# Design review: a minibinder for an archaeal ACT domain-containing protein

Target sequence: MGMVESYRATIEWVGPAKLGTILLSAASRPGCSANLIETGGEVRLIVTIEDESIQSLRDTVDDLMVALADIEENDQ

Starting binder sequence: PPPPPAESTLIVRFEFEDANGRRLELRFVLRSEVAEVEVKEDGEIELSEEVPAAEAAPVIRRAFDAFVASQ

Computed backbone of the complex, before any changes:
Amino acid sequence: MGMVESYRATIEWVGPAKLGTILLSAASRPGCSANLIETGGEVRLIVTIEDESIQSLRDTVDDLMVALADIEENDQ
Amino acid sequence: PPPPPAESTLIVRFEFEDANGRRLELRFVLRSEVAEVEVKEDGEIELSEEVPAAEAAPVIRRAFDAFVASQ
Repeated sequence: MGMVESYRATIEWVGPAKLGTILLSAASRPGCSANLIETGGEVRLIVTIEDESIQSLRDTVDDLMVALADIEENDQ
Repeated sequence: PPPPPAESTLIVRFEFEDANGRRLELRFVLRSEVAEVEVKEDGEIELSEEVPAAEAAPVIRRAFDAFVASQ
């Protein structure tokens, strides 16, 4: 019972500030902690996800990566 | 500012810790077509290589399965 550990994933994205704001909004969902940090002419988006299931964690990360990629493509 | 267009960088890091404080870390740095894969166990690098970005997910799965099996 006390042997179950939580799993953590961190997604860091670096890119243009306009996209970063949009991506921050998309990553602001239940179970995710998202922060945007400005660095020079770019921003760094940091998303932290914690879950007790590695498969669930993997699925959440996959969903976020798809959503972020979709946003990047549509901004073109 | 410098144009960062096709050089966006995505870093995905998985961290596993058991009740004894043993840590497995899988880190992936994904660029346009290549991913850098690093696996650490208790702070020591067990794997460090570059793979095609499309193959990063199977590598993560394989490293995780090997770690679980060793427990």

All structures and outcomes described here are computed predictions, and none has been checked by experiment.

## The N-terminal loop, first strand and helix

The first variant is P1Q/S8W/L10M. In the starting binder, P1 has no lasting contact, loop residue S8 hydrogen-bonds to target E72, and L10 on the first strand rests against target I11, W13 and M65. The modelled interaction is essentially unchanged, so the starting design remains the parent, the design that receives the next substitutions. W8 lies against target W13, L68 and E72, and M10 trades target M65 for L68. The added surface may simply offset the lost hydrogen bond.

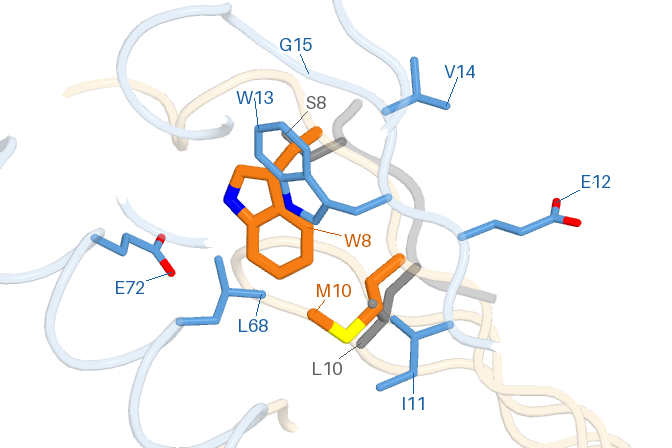
L10M and S8W near target I11, W13, L68 and E72, with old side chains gray, new ones orange and target residues blue. Throughout, dashed lines are the polar contacts of just the one model drawn; only those that persist from model to model count as bonds in the text.

F14Y/R61K changes a strand residue seated on target A9, L57 and V61, and a helix arginine close to the like-charged target R58. The modelled interaction gets stronger, and this variant becomes the parent. Y14 keeps the same partners, while K61 only grazes target R58. Less repulsion or the added hydroxyl could be responsible, but their effects are not separated.

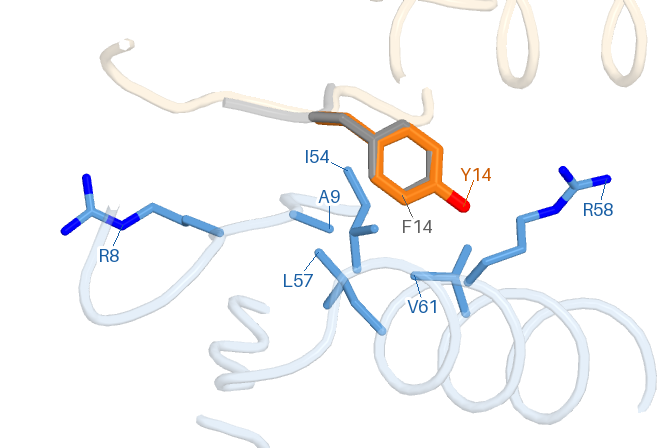
F14Y among target A9, L57, R58 and V61.

F67W enlarges a helix residue that has no persistent target contact. This strengthens the modelled interaction and is carried forward. W67 reaches target V4, binder E17 gains backbone hydrogen bonds to target E5 and S6, and binder F16 meets target L57, although helix contacts with target I54 and R58 are lost. The larger ring probably helps settle the target's N-terminal segment against the binder strand.

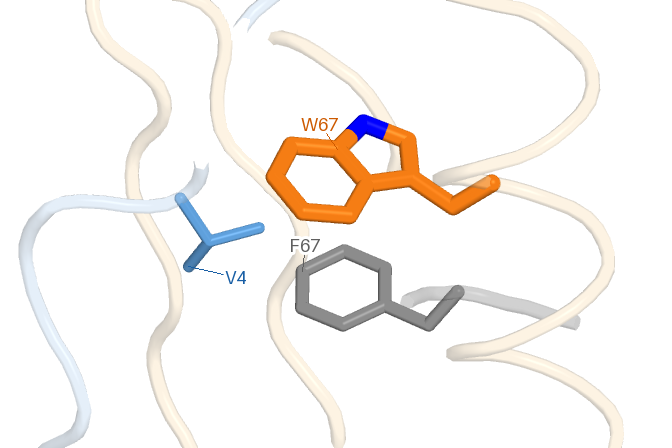
F67W beside target V4, with the old binder laid onto the new pose.

In R13F/F64I, the original R13 pairs through its backbone with target T10, and helix residue F64 contacts target V4, Y7 and I54. The modelled interaction stays about level, and the parent is kept. F13 preserves the backbone bond, I64 meets target R58 instead, and binder D65 forms a salt bridge to that arginine. These gains may balance the losses, which include binder Y14's contact with target L57.

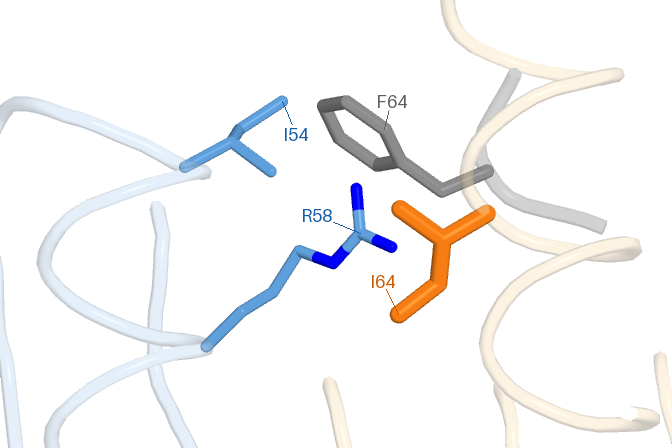
F64I near target I54 and R58, with the old binder laid onto the new pose.

S8T/T9I/Y14F alters S8, which touches target W13 and bonds to E72; T9, whose backbone bonds to target V14; and Y14, over target A9, L57 and V61. The modelled interaction becomes much weaker. T8 lacks the hydrogen bond, while I9 and F14 keep their partners. Binder F16 loses target L57, and binder I60 loses target R58. The tyrosine hydroxyl or the serine's bond may matter, but neither is tested alone.

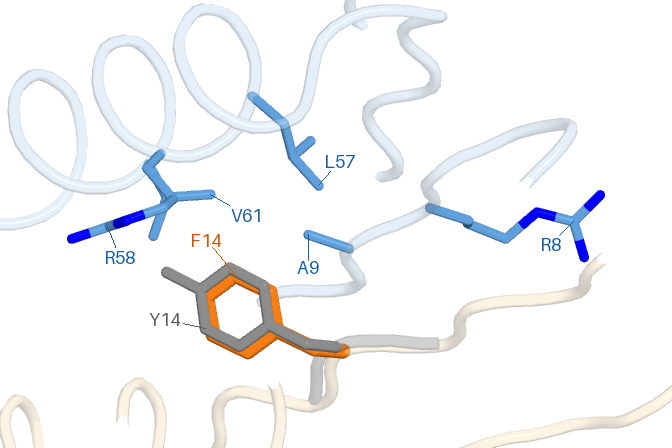
Y14F among target A9, L57, R58 and V61.

Y14K/A19S replaces the same tyrosine and a loop alanine that touches target E5 and bonds to the backbone of target M3. The result is a far weaker modelled interaction, and the binder cannot be placed reliably. The likelier cause is K14, which would put a charge where a ring covers hydrophobic target residues.

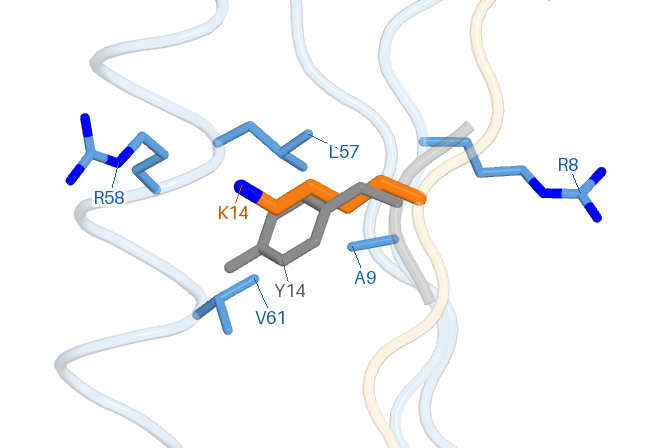
Y14K near target A9, L57 and V61, with the variant laid onto the parent's pose.

F16V/E17P/K61I acts on F16, which lies against target Y7, I54 and L57; E17, paired with target E5 and S6; and K61, at the fringe of target R58. The modelled interaction weakens sharply, with no dependable binding geometry. Proline lacks the backbone NH used in strand pairing, and valine fills less space than phenylalanine, so either could undermine this end of the strand.

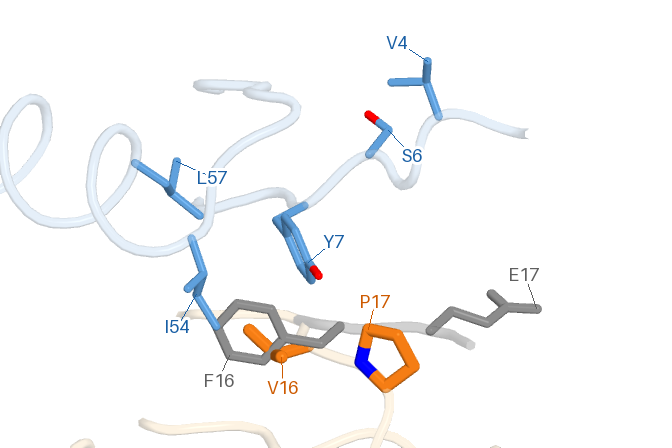
F16V and E17P near target S6, Y7, I54 and L57.

## The loops, the paired strand and the residues behind it

P4F/E17R/S32G changes two loop residues without stable target contacts, along with E17, whose backbone pairs with target E5 and S6. A stronger modelled interaction makes this the new parent. F4 settles on target M65, L68 and A69, while binder P1 reaches target M65 and binder P2 reaches target D62 and M65. R17 keeps the pairing and also rests against target S6, and G32 makes no contact. Covering the target helix plausibly outweighs the loop's lost contacts with target W13 and V14, though R17 may contribute too.

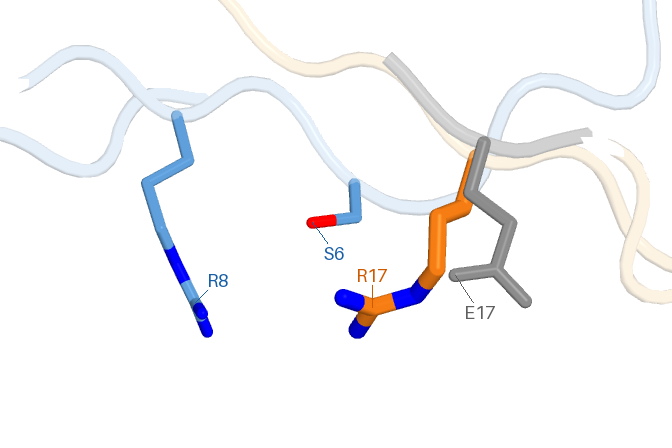
E17R beside target S6 and R8.

T9I alone changes a loop residue that now only brushes target E12 and W13. There is no appreciable change in the modelled interaction, and T9 stays. Isoleucine is just as peripheral, which suggests that this side chain contributes little in this parent.

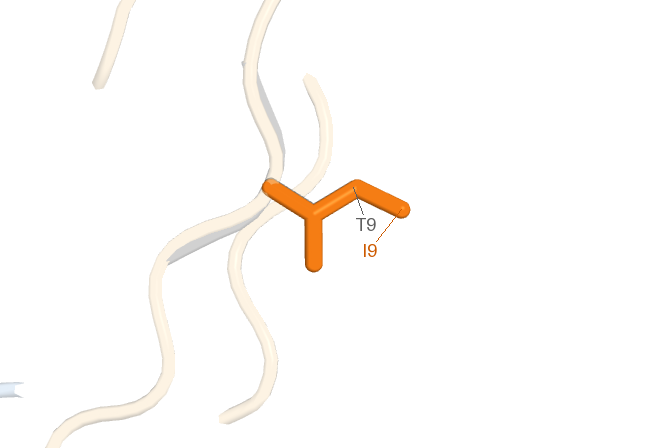
T9I, with no target residue close enough to be drawn.

T9I/F64I combines that substitution with removal of the ring contacting target V4, Y7 and I54. Here the modelled interaction gets weaker. Binder I64 and D65 again engage target R58, and I9 bonds to the backbone of target V14, but binder P1 and P2 leave the target helix. Since T9I alone is neutral, F64I is the probable cause, despite being tolerated alongside R13F in an earlier parent.

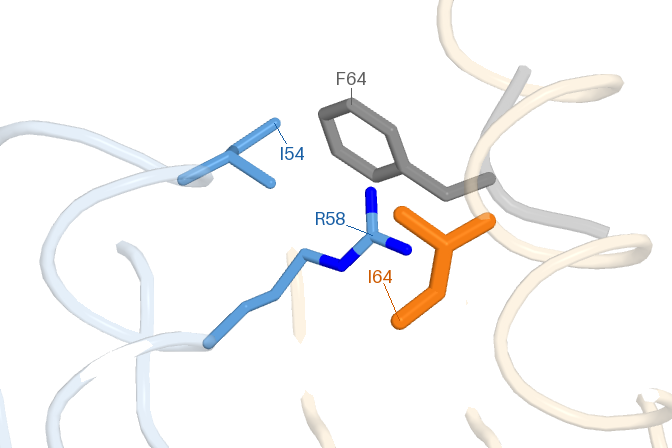
F64I near target I54 and R58, with the old binder laid onto the new pose.

F28R changes a residue on the binder's second strand that has no regular contact with the target. The modelled interaction is much weaker. R28 forms a salt bridge with target E72, but the binder shifts, its P1 and P2 lose their contacts, and its K61 approaches the like-charged target R58. F28 may support the binder's own core, a role for which a salt bridge would not compensate.

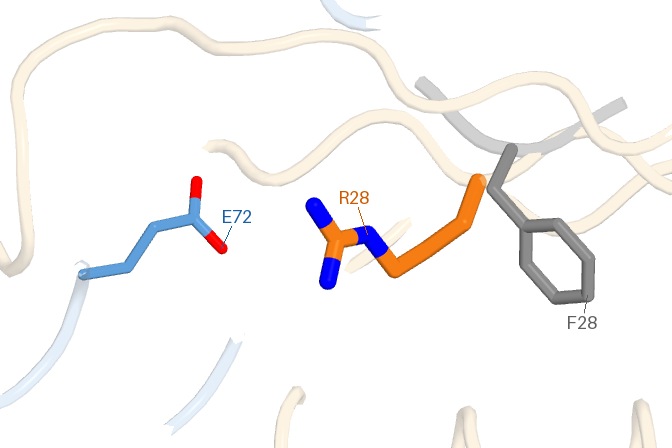
F28R and target E72, with the old binder laid onto the new pose.

K61R/F64I alters the helix, where K61 skims target R58 and F64 meets target V4, Y7 and I54. The pair weakens the modelled interaction. R61 puts its positive charge near target R58, I64 moves to that residue, and the binder's first two prolines disengage. Repulsion and the missing ring could both count, even with binder D65 bridging to target R58.

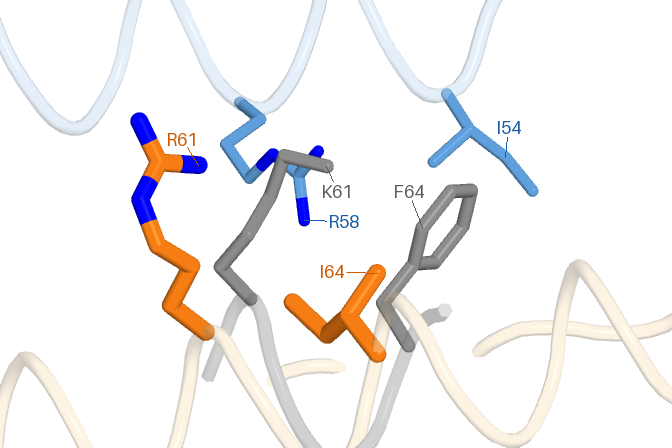
F64I and K61R near target I54 and R58, with the old binder laid onto the new pose.

I11R/R17E changes strand residues that make both backbone bonds and packing contacts: I11 with target E12, and R17 around target E5 and S6. A large weakening of the modelled interaction follows. The backbone bonds survive, but the packing against target E12 and S6 goes, as do the contacts of binder P1 and P2. R11 forms no salt bridge with target E12. Backbone pairing alone appears insufficient to preserve the fit.

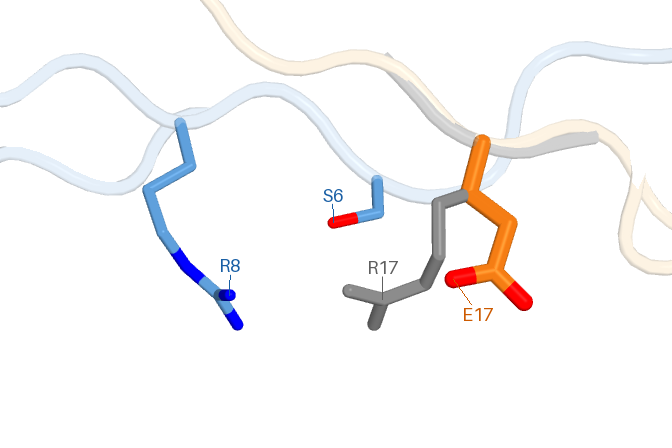
R17E beside target S6 and R8.

I11R/A19S again replaces the isoleucine lying on target E12, now with the alanine next to target M3 and E5. The modelled interaction comes out weaker. S19 adds a hydrogen bond to the backbone of target M3, yet R11 keeps only its backbone pairing, and binder P1 and P2 detach. The shared I11R is a reasonable suspect, perhaps because β-branched isoleucine suits a strand. The steeper drop with R17E hints that R17 also helps.

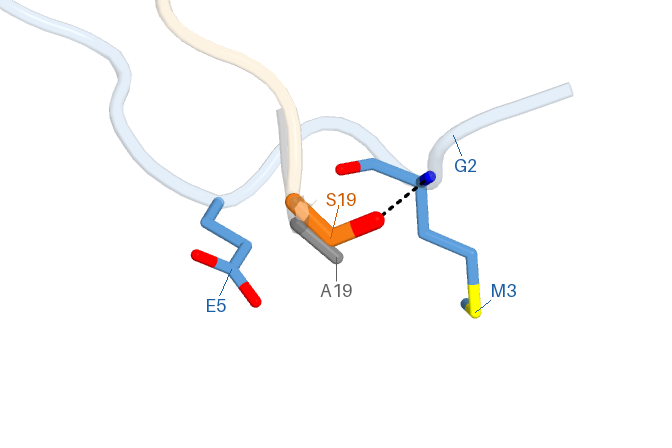
A19S near target G2, M3 and E5.

## The proline-rich tip and the target's helical face

P5S/K61R replaces a loop proline touching target A69 and the lysine at the edge of target R58. The modelled interaction loses strength. S5 has no settled partner, and R61 hydrogen-bonds to target Q55. Binder P2 loses target D62 and M65, and binder L10 loses target I11. A more flexible tip could explain this, although K61R may share the cost.

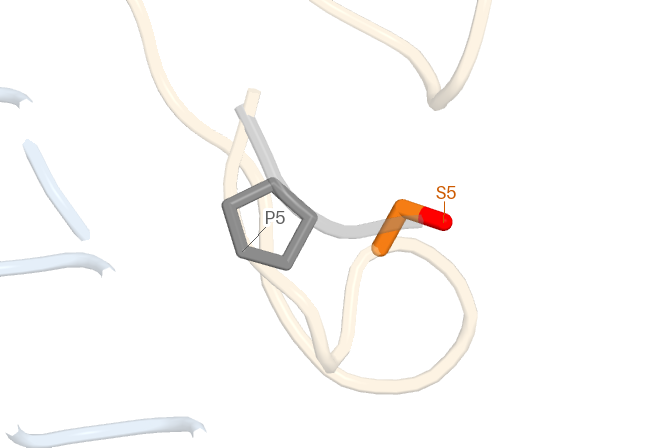
P5S, with the old binder laid onto the new pose and no target residue close enough to be drawn.

F4Y/F16R/F64Y changes three rings: F4 on target M65, L68 and A69; F16 on target Y7, I54 and L57; and F64 on target V4, Y7 and I54. The modelled interaction gets far weaker. In a shifted pose, Y4 only skirts target E72 and Q76, and Y64 moves to target R58. R16 keeps target Y7 and forms a salt bridge with E5, but leaves I54 and L57. Added polarity probably suits these hydrophobic patches poorly, though no single substitution can be blamed.

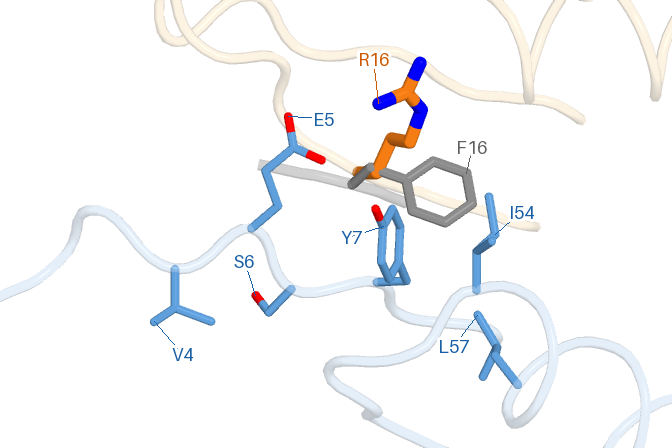
F16R among target E5, Y7, I54 and L57.

F64I/V68R removes the helix ring from target V4, Y7 and I54 and replaces a valine in marginal contact with target V4. Together they give a weaker modelled interaction. I64 again sits by target R58 and R68 reaches target I54, while binder P2 lets go and binder P5 slips from target A69 to E72. The arginine apparently cannot stand in for the aromatic ring.

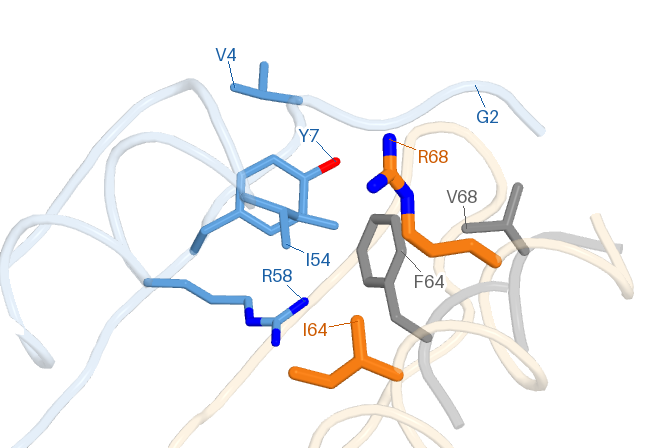
F64I and V68R near target V4, Y7, I54 and R58.

L10V/F28R shortens the leucine contacting target I11, W13 and M65, and changes F28, which has no target partner. The modelled interaction weakens greatly. V10 retains only target M65, R28 scarcely reaches target V61 and D62, and the binder's tip loses proline contacts. F28R is very costly by itself, so it could account for the result and leaves the effect of L10V uncertain.

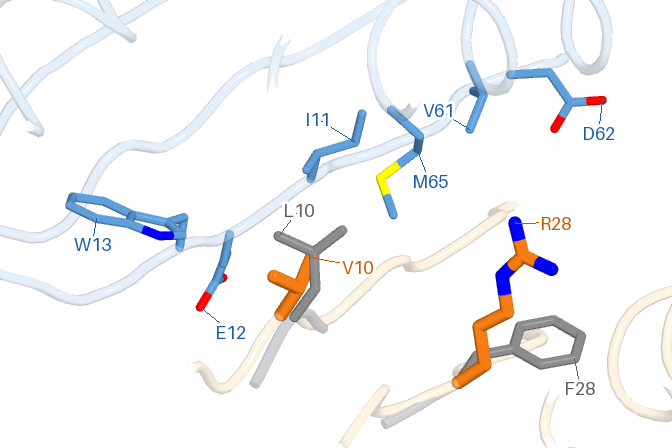
L10V and F28R near target I11, W13, V61, D62 and M65.

P5I replaces only the proline resting on target A69. The modelled interaction is weaker. Binder I5 and F4 now touch target E72, F4 loses target L68, and binder P1 and P2 lose target M65 and D62, respectively. As with P5S, the likely explanation is that proline's rigidity holds the tip in register along the helix.

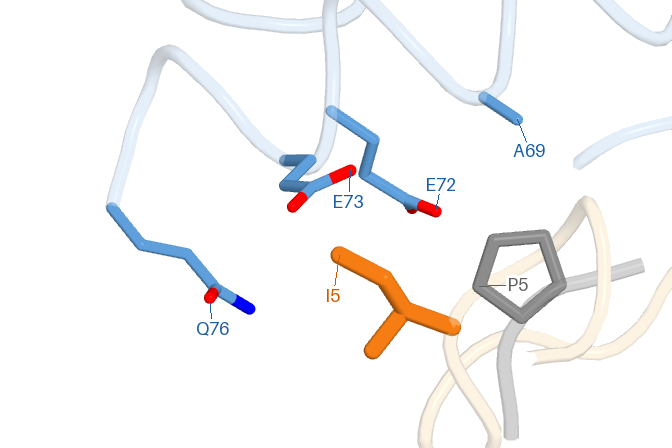
P5I near target A69, E72, E73 and Q76.

## The interface as a whole

The best design carries P4F/F14Y/E17R/S32G/R61K/F67W, and its modelled interaction is much stronger than that of the starting binder.

Final binder sequence: PPPFPAESTLIVRYEFRDANGRRLELRFVLRGEVAEVEVKEDGEIELSEEVPAAEAAPVIKRAFDAWVASQ

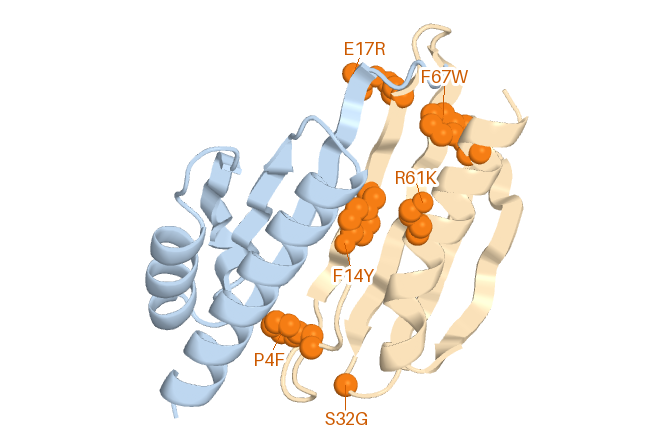
The final complex, with the target pale blue, the binder pale orange and side chains that differ from the start as orange spheres.

The predictions favor a binder that extends the target's sheet and covers the neighboring hydrophobic helix face. Binder residues 11, 13, 15, 17 and 19 supply backbone hydrogen bonds along the target from E12 to M3. Between them, hydrophobic L10 and V12 cover target I11 and M65, while aromatic Y14 and F16 cover target Y7, A9, I54, L57 and V61. Isoleucine at 11, tyrosine at 14 and arginine at 17 are preferred, although that evidence comes from combined substitutions.

On the binder helix, the models favor F64 against target V4, Y7 and I54, and W67 against target V4; F67W is the only gain traced to a single substitution. Lysine is the tentative choice at 61, near target R58. At the binder's tip, they favor F4 on target M65, L68 and A69, with proline at 5. Every weaker variant of the final design loses some contact made by binder P1 or P2, even when its substitutions are distant, so the tip appears sensitive to the overall fit.

The predictions argue against charge at binder positions 14, 16 and 28, proline within the paired strand, and replacing P5 or F64 in this design. A new salt bridge or hydrogen bond does not by itself signal a stronger predicted interaction, especially when hydrophobic contact is lost along the way.